Engineer: The binder covers a patch of helices, loops and neighbouring strands on a bacterial NIPSNAP domain-containing protein. It is an antibody Fv, with each chain numbered sequentially.

Target: MRQPAPFFLVRAAPRDAVREEFLRWVRTVHLRDVRRIPGIAAIRWGVTPGGTMLALYQFEDAETVRSALESPQAAYARGTWERWIPHLEEFQVELFAAVEVSPAELSSN

Starting design: VH: QVQLVQSGAEVKKPGASVKVSCKASGYTFTERLMHWVRQAPGQGLEWMGYIYPKDGVTKYNEKFKGKATMTSDTSASTAYMELSSLRSDDTAVYYCARYGDHFISLGYWGQGTTVTVSS VL: DIVMTQSPSTLSASVGDRVTITCKASQSVIILLAWYQQKPGKAPKLLISDAFILQSGVPSRFSGSGSGTEFTLTISSLQPDDFATYFCQQSLNTPYTFGQGTKLEIK

Predicted structure:
């Protein structure tokens, strides 16, 4: 049986003074860098009403996670956060084992 | 070639202050965080904080708030760390360090500055 | 603060041995974990970043593994130059804490 593919969840809340610049960087630089990482199958992201960036980076499968994270592209993408870290009120990154719950299962319970 | 060259060893009395310098070369000084790390004699490494020279924003390990003050002089490509109200347990080697070129790990280190506080 | 606990604190080994040093984090640091080597009187030297990534100029006998809360540094065939103190460090959340160190000594 094939395991559900893992994903990264990234949450970043910039200070108000840098919010516009940060979110522009996310859209024009950061997400482009993430798309170049081999083994990333999909990107979903948005901004909360309070200006917090939230992104989900879906891996192709569990077997590719290590090679994706070890890639030069992933190392580069992580490094570009350095200039922003001092200006984030919150920065959280988590790797999840994917768990699927069908709409039918939610409705029956 | 990235180099971090620190000021020389210091011997101070309790209650004094010391300012350690870290002169950077081989990269654009304002584009990288400068971290400070302490190592007491025979002990492990402790992260003290960083400064972002472009705008002077700092982050301190709470343990060193009020003890350490980090600043920089962009025209001299030099970071500074001042320790105030020195006590004997401030005796340590103090390192400046920078992330490696493509990594969020400390790839470049100064040679260390020994600060000795004794009466 | 994320507490990094290394084991063992001291390890005696012979040239040619396979050596394993463990670092445990009090909460997940994902892969944001580095390994450093330090010899007496010298600054630490970065060996491995991001749990796995071997730094330029570091011999291939060094490798890193792990994710989440448990990480391992392995030296596949110990050489005389490898006798030193080894530290892990997490870089997920400030303060960016180090482990207490593992001293690798000649048996």
């Amino acid at each position: 049986m094939r395991q559900p593919a893992p994903f990264f969840l990234v949450r970043a809340a910039p200070r108000d003074a840098v919010r516009e610049e940060f979110l522009r960087w996310v859209r024009t630089v950061h997400l482009r860098d993430v798309r170049r990482i081999p083994g990333i199958a999909a990107i979903r992201w948005g901004v909360t009403p309070g200006g917090t960036m939230l992104a989900l980076y879906q891996f192709e499968d569990a077997e590719t996670v290590r090679s994706a994270l070890e890639s030069p592209q992933a190392a580069y993408a992580r490094g570009t956060w350095e200039r922003w870290i001092p200006h984030l009120e919150e920065f959280q990154v988590e790797l999840f084992a994917a768990v699927e719950v069908s709409p039918a299962e939610l409705s029956s319970n | 070639q990235v180099q971090l060259v620190q000021s020389g060893a210091e011997v101070k009395k309790p209650g004094a202050s010391v300012k350690v310098s870290c002169k950077a070369s081989g990269y654009t000084f304002t584009e990288r965080l400068m971290h400070w790390v302490r190592q007491a004699p025979g002990q492990g490494l402790e992260w003290m904080g960083y400064i972002y020279p472009k705008d002077g924003v700092t982050k301190y390990n709470e343990k060193f708030k009020g003890k350490a003050t980090m600043t920089s002089d962009t025209s001299a490509s030099t970071a500074y760390m001042e320790l105030s109200s020195l006590r004997s347990d401030d005796t340590a080697v103090y390192y400046c360090a920078r992330y490696g070129d493509h990594f969020i790990s400390l790839g470049y280190w100064g040679q260390g500055t020994t600060v000795t506080v004794s009466s | 603060d994320i507490v990094m606990t290394q084991s063992p604190s001291t390890l005696s080994a012979s040239v040619g041995d396979r050596v394993t040093i463990t670092c445990k984090a009090s909460q997940s640091v994902i892969i944001l974990l580095a390994w450093y080597q330090q010899k007496p009187g010298k600054a630490p030297k970065l060996l491995i970043s991001d749990a796995f990534i071997l730094q330029s100029g570091v011999p291939s006998r060094f490798s890193g593994s792990g994710s989440g809360t448990e990480f391992t540094l392995t030296i596949s065939s110990l050489q005389p130059d490898d006798f030193a103190t080894y530290f892990c460090q997490q870089s997920l959340n400030t303060p960016y804490t180090f482990g207490q160190g593992t001293k690798l000594e000649i048996k």

Analyst: The structures and binding changes are all computed predictions, not laboratory measurements. Binder residues are marked HC (heavy chain) or LC (light chain), and the rest belong to the target. The HC covers Glu82 through His87, with HC Arg32 salt-bridged to Glu82. The LC meets hydrophobic Phe8, Leu69 and Val93, and pairs LC Asp50 with Arg78. Each round is compared with the parent sequence, the best design so far.

Engineer: Were the binder to carry HC p.Leu33His, how would it fare?

Analyst: Likely far worse. In CDR-H1, the leucine rests against Glu82 and Pro86 and makes a backbone hydrogen bond to Glu82. The variant cannot be placed reliably, but a rigid, polar ring may suit this spot poorly.

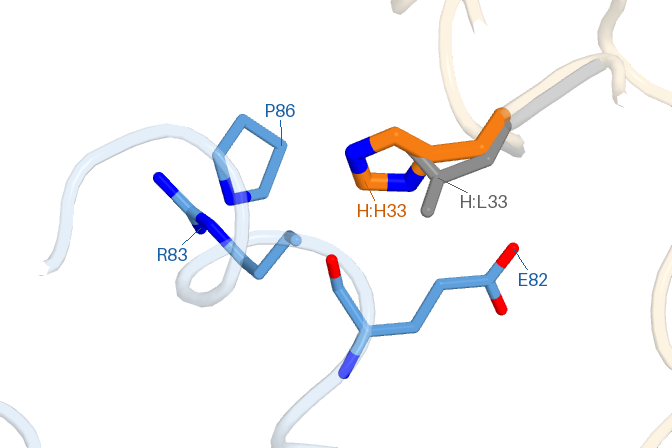
HC p.Leu33His overlaid on the parent's pose, with the old side chain gray, the new one orange, and target Glu82, Arg83 and Pro86 blue. Each close-up shows one of several predicted models, with close polar atoms joined by dashes; the description keeps to bonds found in a majority of the models.

Engineer: Is LC p.Leu92Phe an improvement?

Analyst: No, it's predicted to be on par. Both side chains only graze Val93 from CDR-L3, so the added bulk appears to go unused.

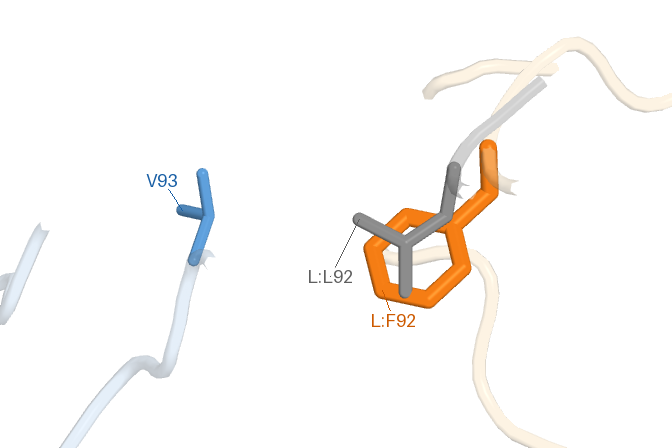
LC p.Leu92Phe with target Val93.

Engineer: Should LC p.Phe52Ile go into the design?

Analyst: Optional; predicted binding seems unaffected. Either residue lies against Glu70, suggesting this CDR-L2 position needs no aromatic ring. The phenylalanine stays.

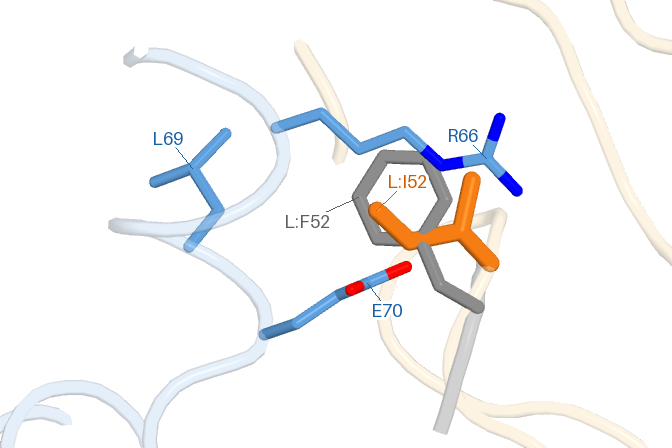
LC p.Phe52Ile with target Arg66, Leu69 and Glu70.

Engineer: How do HC p.Tyr52Arg and LC p.Ile31Leu together change affinity?

Analyst: They are expected to lower it sharply. The CDR-H2 tyrosine meets Arg83, Pro86 and His87, while the CDR-L1 isoleucine meets Leu69. The variant has no dependable pose. Arginine may be repelled by Arg83, but neither substitution is isolated.

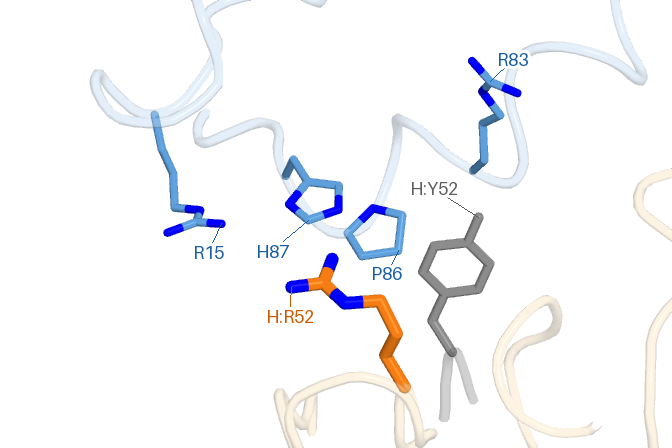
HC p.Tyr52Arg with target Arg15, Arg83, Pro86 and His87.

Engineer: Any binding benefit from HC p.Tyr99Val?

Analyst: None. It's a large predicted liability. This CDR-H3 tyrosine presses against Glu82. Valine may be too short to reach, though the variant's placement is too uncertain to tell.

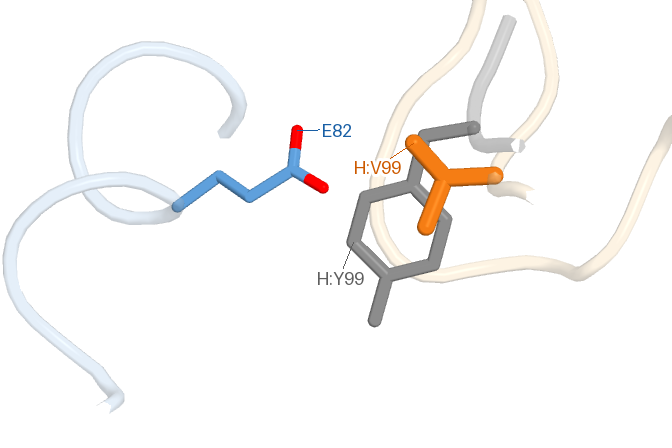
HC p.Tyr99Val with target Glu82.

Engineer: What does HC p.Ile104Leu do to binding?

Analyst: It strengthens predicted binding and enters the parent sequence. Isoleucine in CDR-H3 only skims Arg78 and Gly79, whereas leucine settles against both, plus Glu82 and Ile85. Moving the branch farther from the backbone seems to fit the same hydrophobic volume better against the helix.

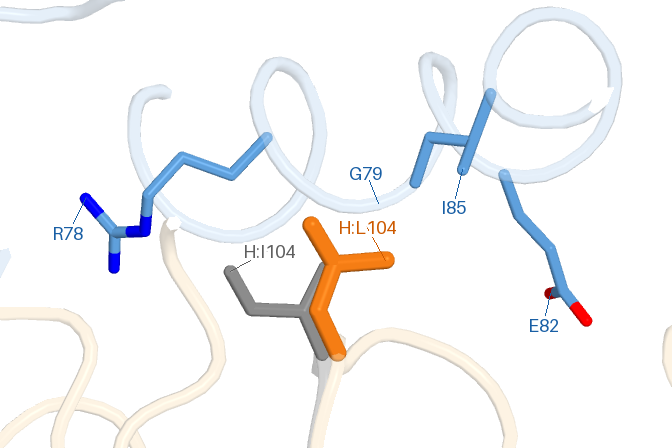
HC p.Ile104Leu with target Arg78, Gly79, Glu82 and Ile85.

Engineer: How would the binder fare with HC p.Tyr50Trp and HC p.Tyr52Arg?

Analyst: Likely far worse than the parent sequence. Both CDR-H2 tyrosines lie against Pro86, and HC Tyr50 also meets Ile85. No trustworthy pose emerges. Arginine at HC 52 now features in two steep declines, which makes it suspect, though tryptophan's bulk could contribute.

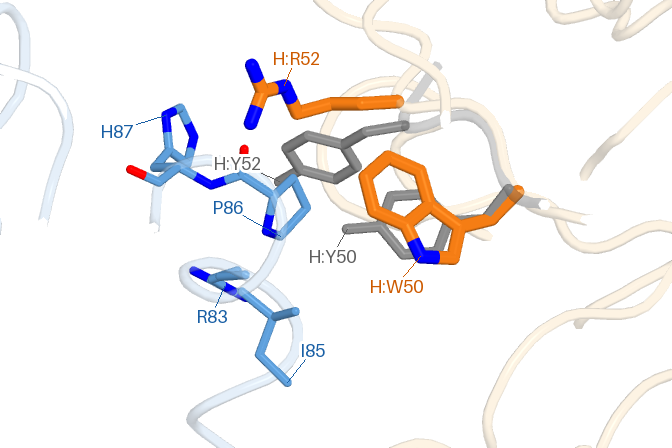
HC p.Tyr50Trp and HC p.Tyr52Arg with target Arg83, Ile85, Pro86 and His87.

Engineer: Is HC p.Leu33Ile with LC p.Ile30Phe an improvement?

Analyst: Yes, a predicted improvement, and both are carried forward. HC Ile33 keeps the leucine's contacts and adds Ile85. In CDR-L1, LC Phe30 retains Phe8, Val93 and Leu95 and adds Leu69, while HC Leu104 loses its packing against Arg78. Fuller hydrophobic coverage may explain the gain, but neither substitution can take sole credit.

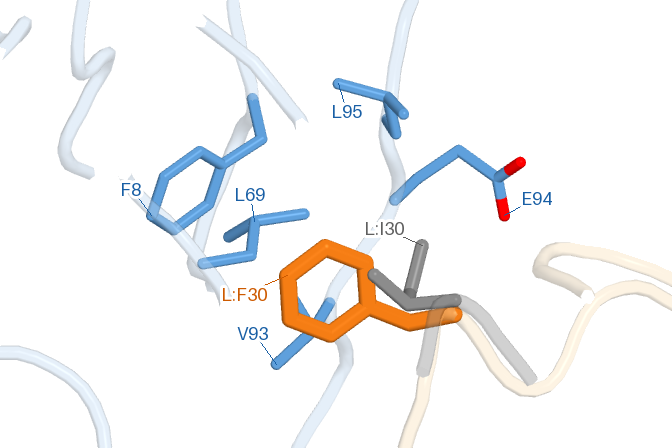
LC p.Ile30Phe with target Phe8, Leu69, Val93, Glu94 and Leu95.

Engineer: Should LC p.Ser28Lys and LC p.Phe30Val go in?

Analyst: Optional; modelled binding is about the same, so neither is kept. Lysine gives up serine's hydrogen bond to Glu94 and merely brushes Leu95. Valine keeps Phe8 and Val93 but trades Leu69 and Leu95 for Glu94. The contacts don't explain why these losses are tolerated.

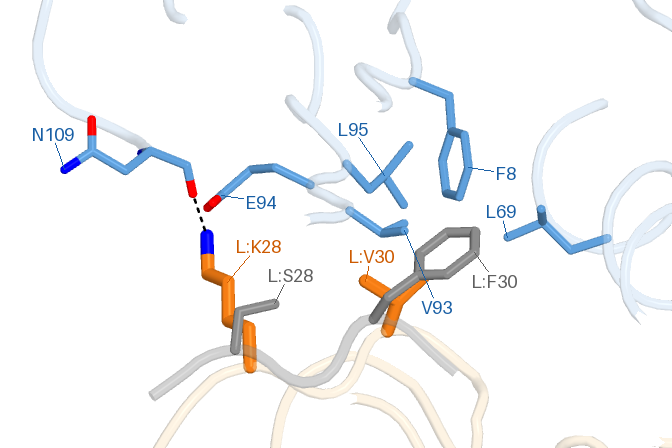
LC p.Ser28Lys and LC p.Phe30Val with target Phe8, Leu69, Val93, Glu94, Leu95 and Asn109.

Engineer: How does LC p.Leu92Val change affinity?

Analyst: It is expected to leave it unchanged. The leucine now sits against Val93, whereas the shorter valine only grazes Phe91. That packing apparently contributes little.

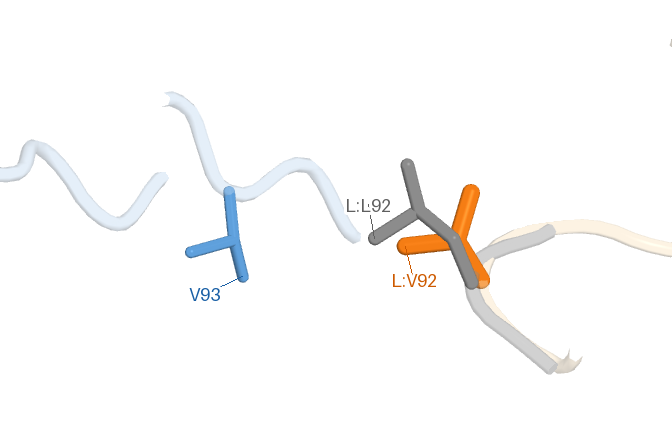
LC p.Leu92Val with target Val93.

Engineer: Any benefit from LC p.Phe52His?

Analyst: No predicted benefit, no harm. Histidine keeps the Glu70 contact but loses Leu69, and LC Phe30 slips off Leu95. The position seems to accept a polar ring too.

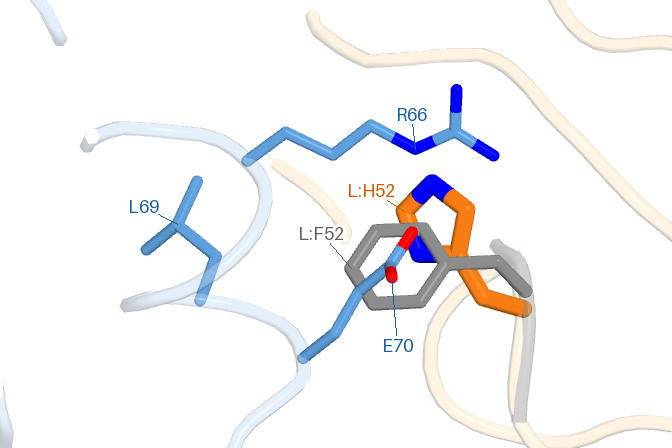
LC p.Phe52His with target Arg66, Leu69 and Glu70.

Engineer: What does HC p.Phe103Lys do to binding?

Analyst: It strengthens computed binding and joins the parent sequence. This CDR-H3 residue hardly reaches the target, skimming Ala75 before and Gly79 after. Elsewhere, HC Arg32 gains packing against Glu82, and LC Ile53 against Glu70. The benefit may be indirect, since lysine's own contacts don't account for it.

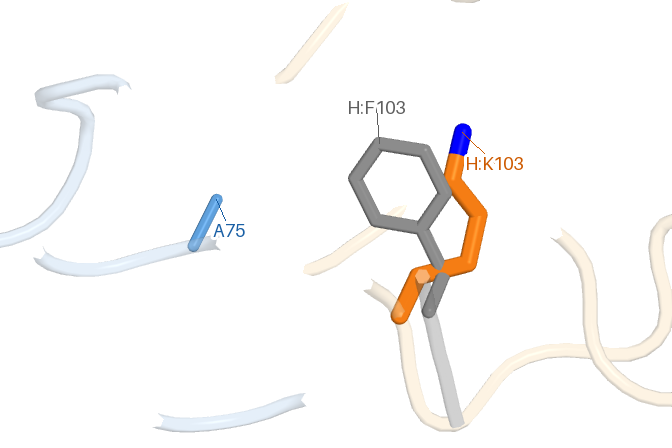
HC p.Phe103Lys with target Ala75.

Engineer: Were the binder to carry HC p.Asp55Thr, how would it fare?

Analyst: Likely on par. In CDR-H2, a hydrogen bond to His87 gives way to packing against it, which may compensate. HC Arg32 loses its packing with Glu82, and HC Tyr50 with Ile85, at no evident cost.

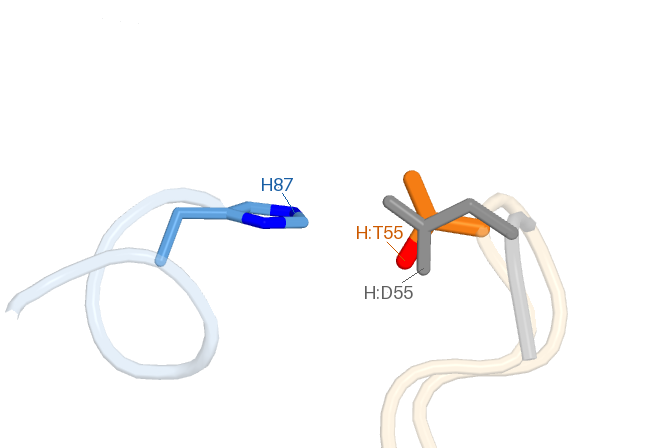
HC p.Asp55Thr with target His87.

Engineer: Is LC p.Leu92Phe with LC p.Tyr96Ala an improvement?

Analyst: No, it's a predicted step backward. Phenylalanine keeps Val93 but drops Phe91, and alanine loses tyrosine's light touch on Ile85. Packing also goes between HC Arg32 and Glu82, LC Phe30 and Leu95, and LC Ile53 and Glu70. Since LC p.Leu92Phe alone is neutral in an earlier parent, the CDR-L3 tyrosine may matter more, perhaps by bracing neighbouring loops.

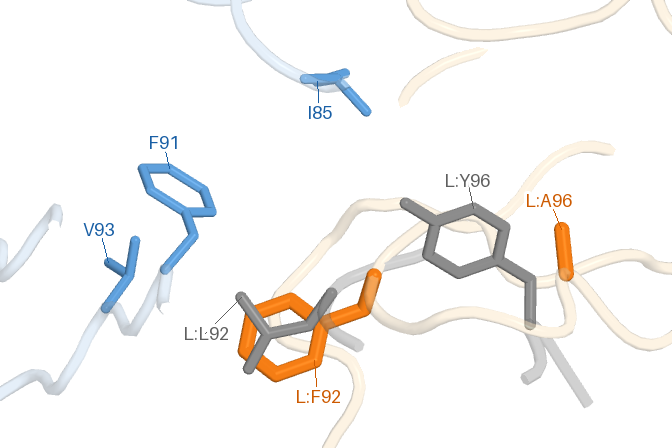
LC p.Leu92Phe and LC p.Tyr96Ala with target Ile85, Phe91 and Val93.

Engineer: Should HC p.Ile33Phe and LC p.Phe52Tyr go in?

Analyst: No; they seem to undermine predicted binding severely. HC Phe33 keeps Pro86 but loses both its hydrogen bond and packing with Glu82, and LC Tyr52 loses Leu69. HC Arg32, HC Tyr50 and HC Tyr52 also shed packing, although HC Leu104 regains Arg78. Given the tolerance at LC 52, crowding at HC 33 is the likelier cause, though it isn't isolated.

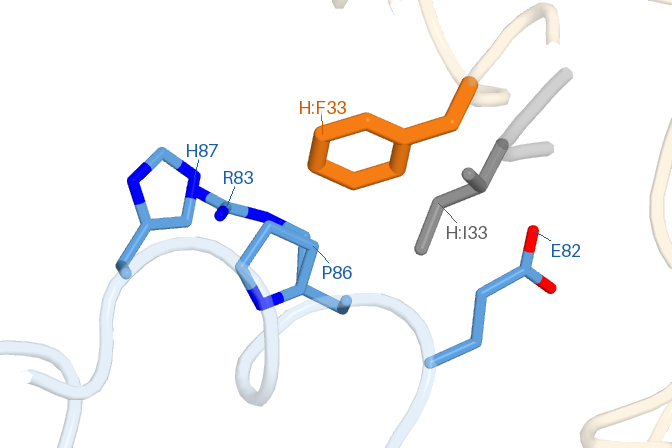
HC p.Ile33Phe with target Glu82, Arg83, Pro86 and His87.

Engineer: How does HC p.Ile33Met change affinity?

Analyst: It probably leaves modelled affinity unchanged. Methionine preserves the backbone hydrogen bond and the packing against Glu82 and Pro86. HC Tyr52 gains His87 while HC Tyr50 loses Ile85. A flexible hydrophobic chain apparently fits where rings struggle.

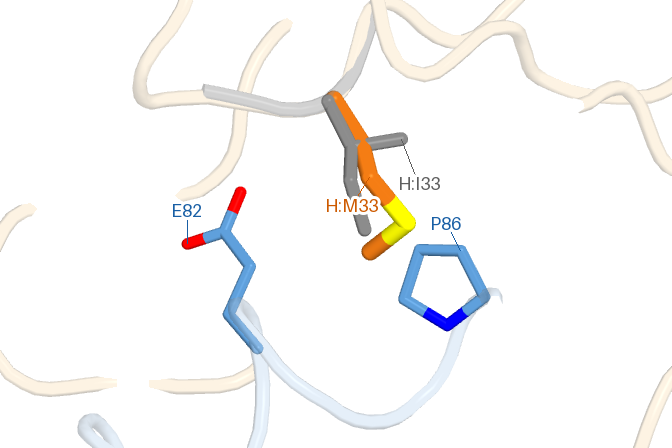
HC p.Ile33Met with target Glu82 and Pro86.

Engineer: Any benefit from LC p.Ser28Arg?

Analyst: Neither benefit nor harm is predicted. The CDR-L1 serine only brushes Glu94 in this parent, and arginine forms a salt bridge with it. The cost of shedding water and immobilising a long side chain may cancel the attraction.

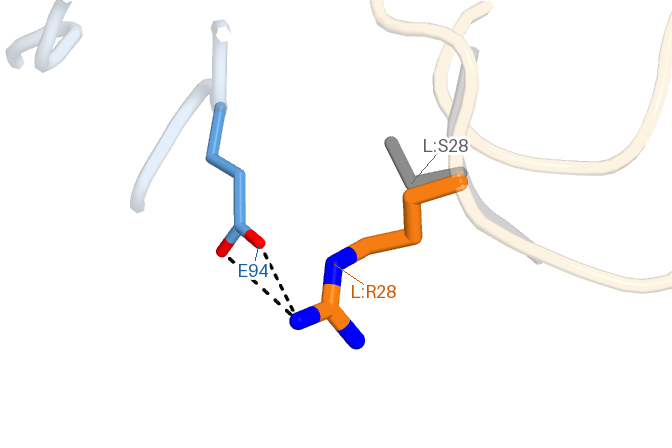
LC p.Ser28Arg with target Glu94.

Engineer: Which design ranks best overall?

Analyst: The one carrying HC p.Leu33Ile, HC p.Phe103Lys, HC p.Ile104Leu and LC p.Ile30Phe. It is predicted to bind far better than the starting design, with a confidently modelled interface.

Its sequence: VH: QVQLVQSGAEVKKPGASVKVSCKASGYTFTERIMHWVRQAPGQGLEWMGYIYPKDGVTKYNEKFKGKATMTSDTSASTAYMELSSLRSDDTAVYYCARYGDHKLSLGYWGQGTTVTVSS VL: DIVMTQSPSTLSASVGDRVTITCKASQSVFILLAWYQQKPGKAPKLLISDAFILQSGVPSRFSGSGSGTEFTLTISSLQPDDFATYFCQQSLNTPYTFGQGTKLEIK

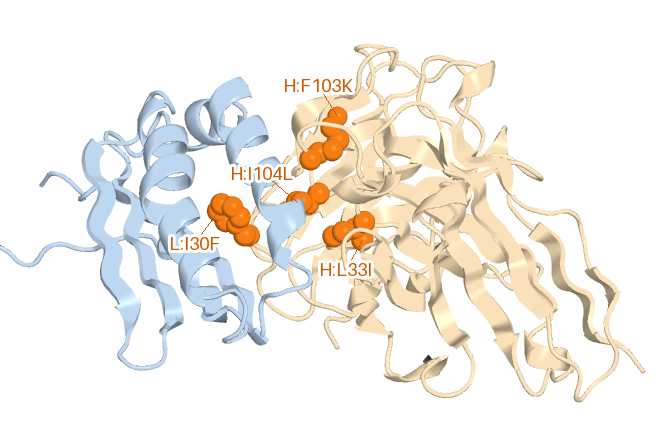
The whole final complex, with the target pale blue, the binder pale orange and side chains that differ from the start as orange spheres.

Engineer: What does this target want from a binder?

Analyst: The predictions favor close packing around Glu82, Ile85 and Pro86: a non-aromatic hydrophobic residue at HC 33, leucine at HC 104, and tyrosine retained at HC 99 and probably at HC 50 and HC 52. They prefer lysine to phenylalanine at HC 103. A hydrophobic residue at LC 30 covers Phe8 and Val93, and the best design keeps the salt bridges from HC Arg32 and LC Asp50, though neither residue is varied.

LC 28, LC 52, LC 92 and HC 55 appear tolerant but offer no gain among these variants. The predictions argue against rings at HC 33 and shrinking HC Tyr99 and, from paired substitutions only, against arginine at HC 52 and trimming LC Tyr96 to alanine.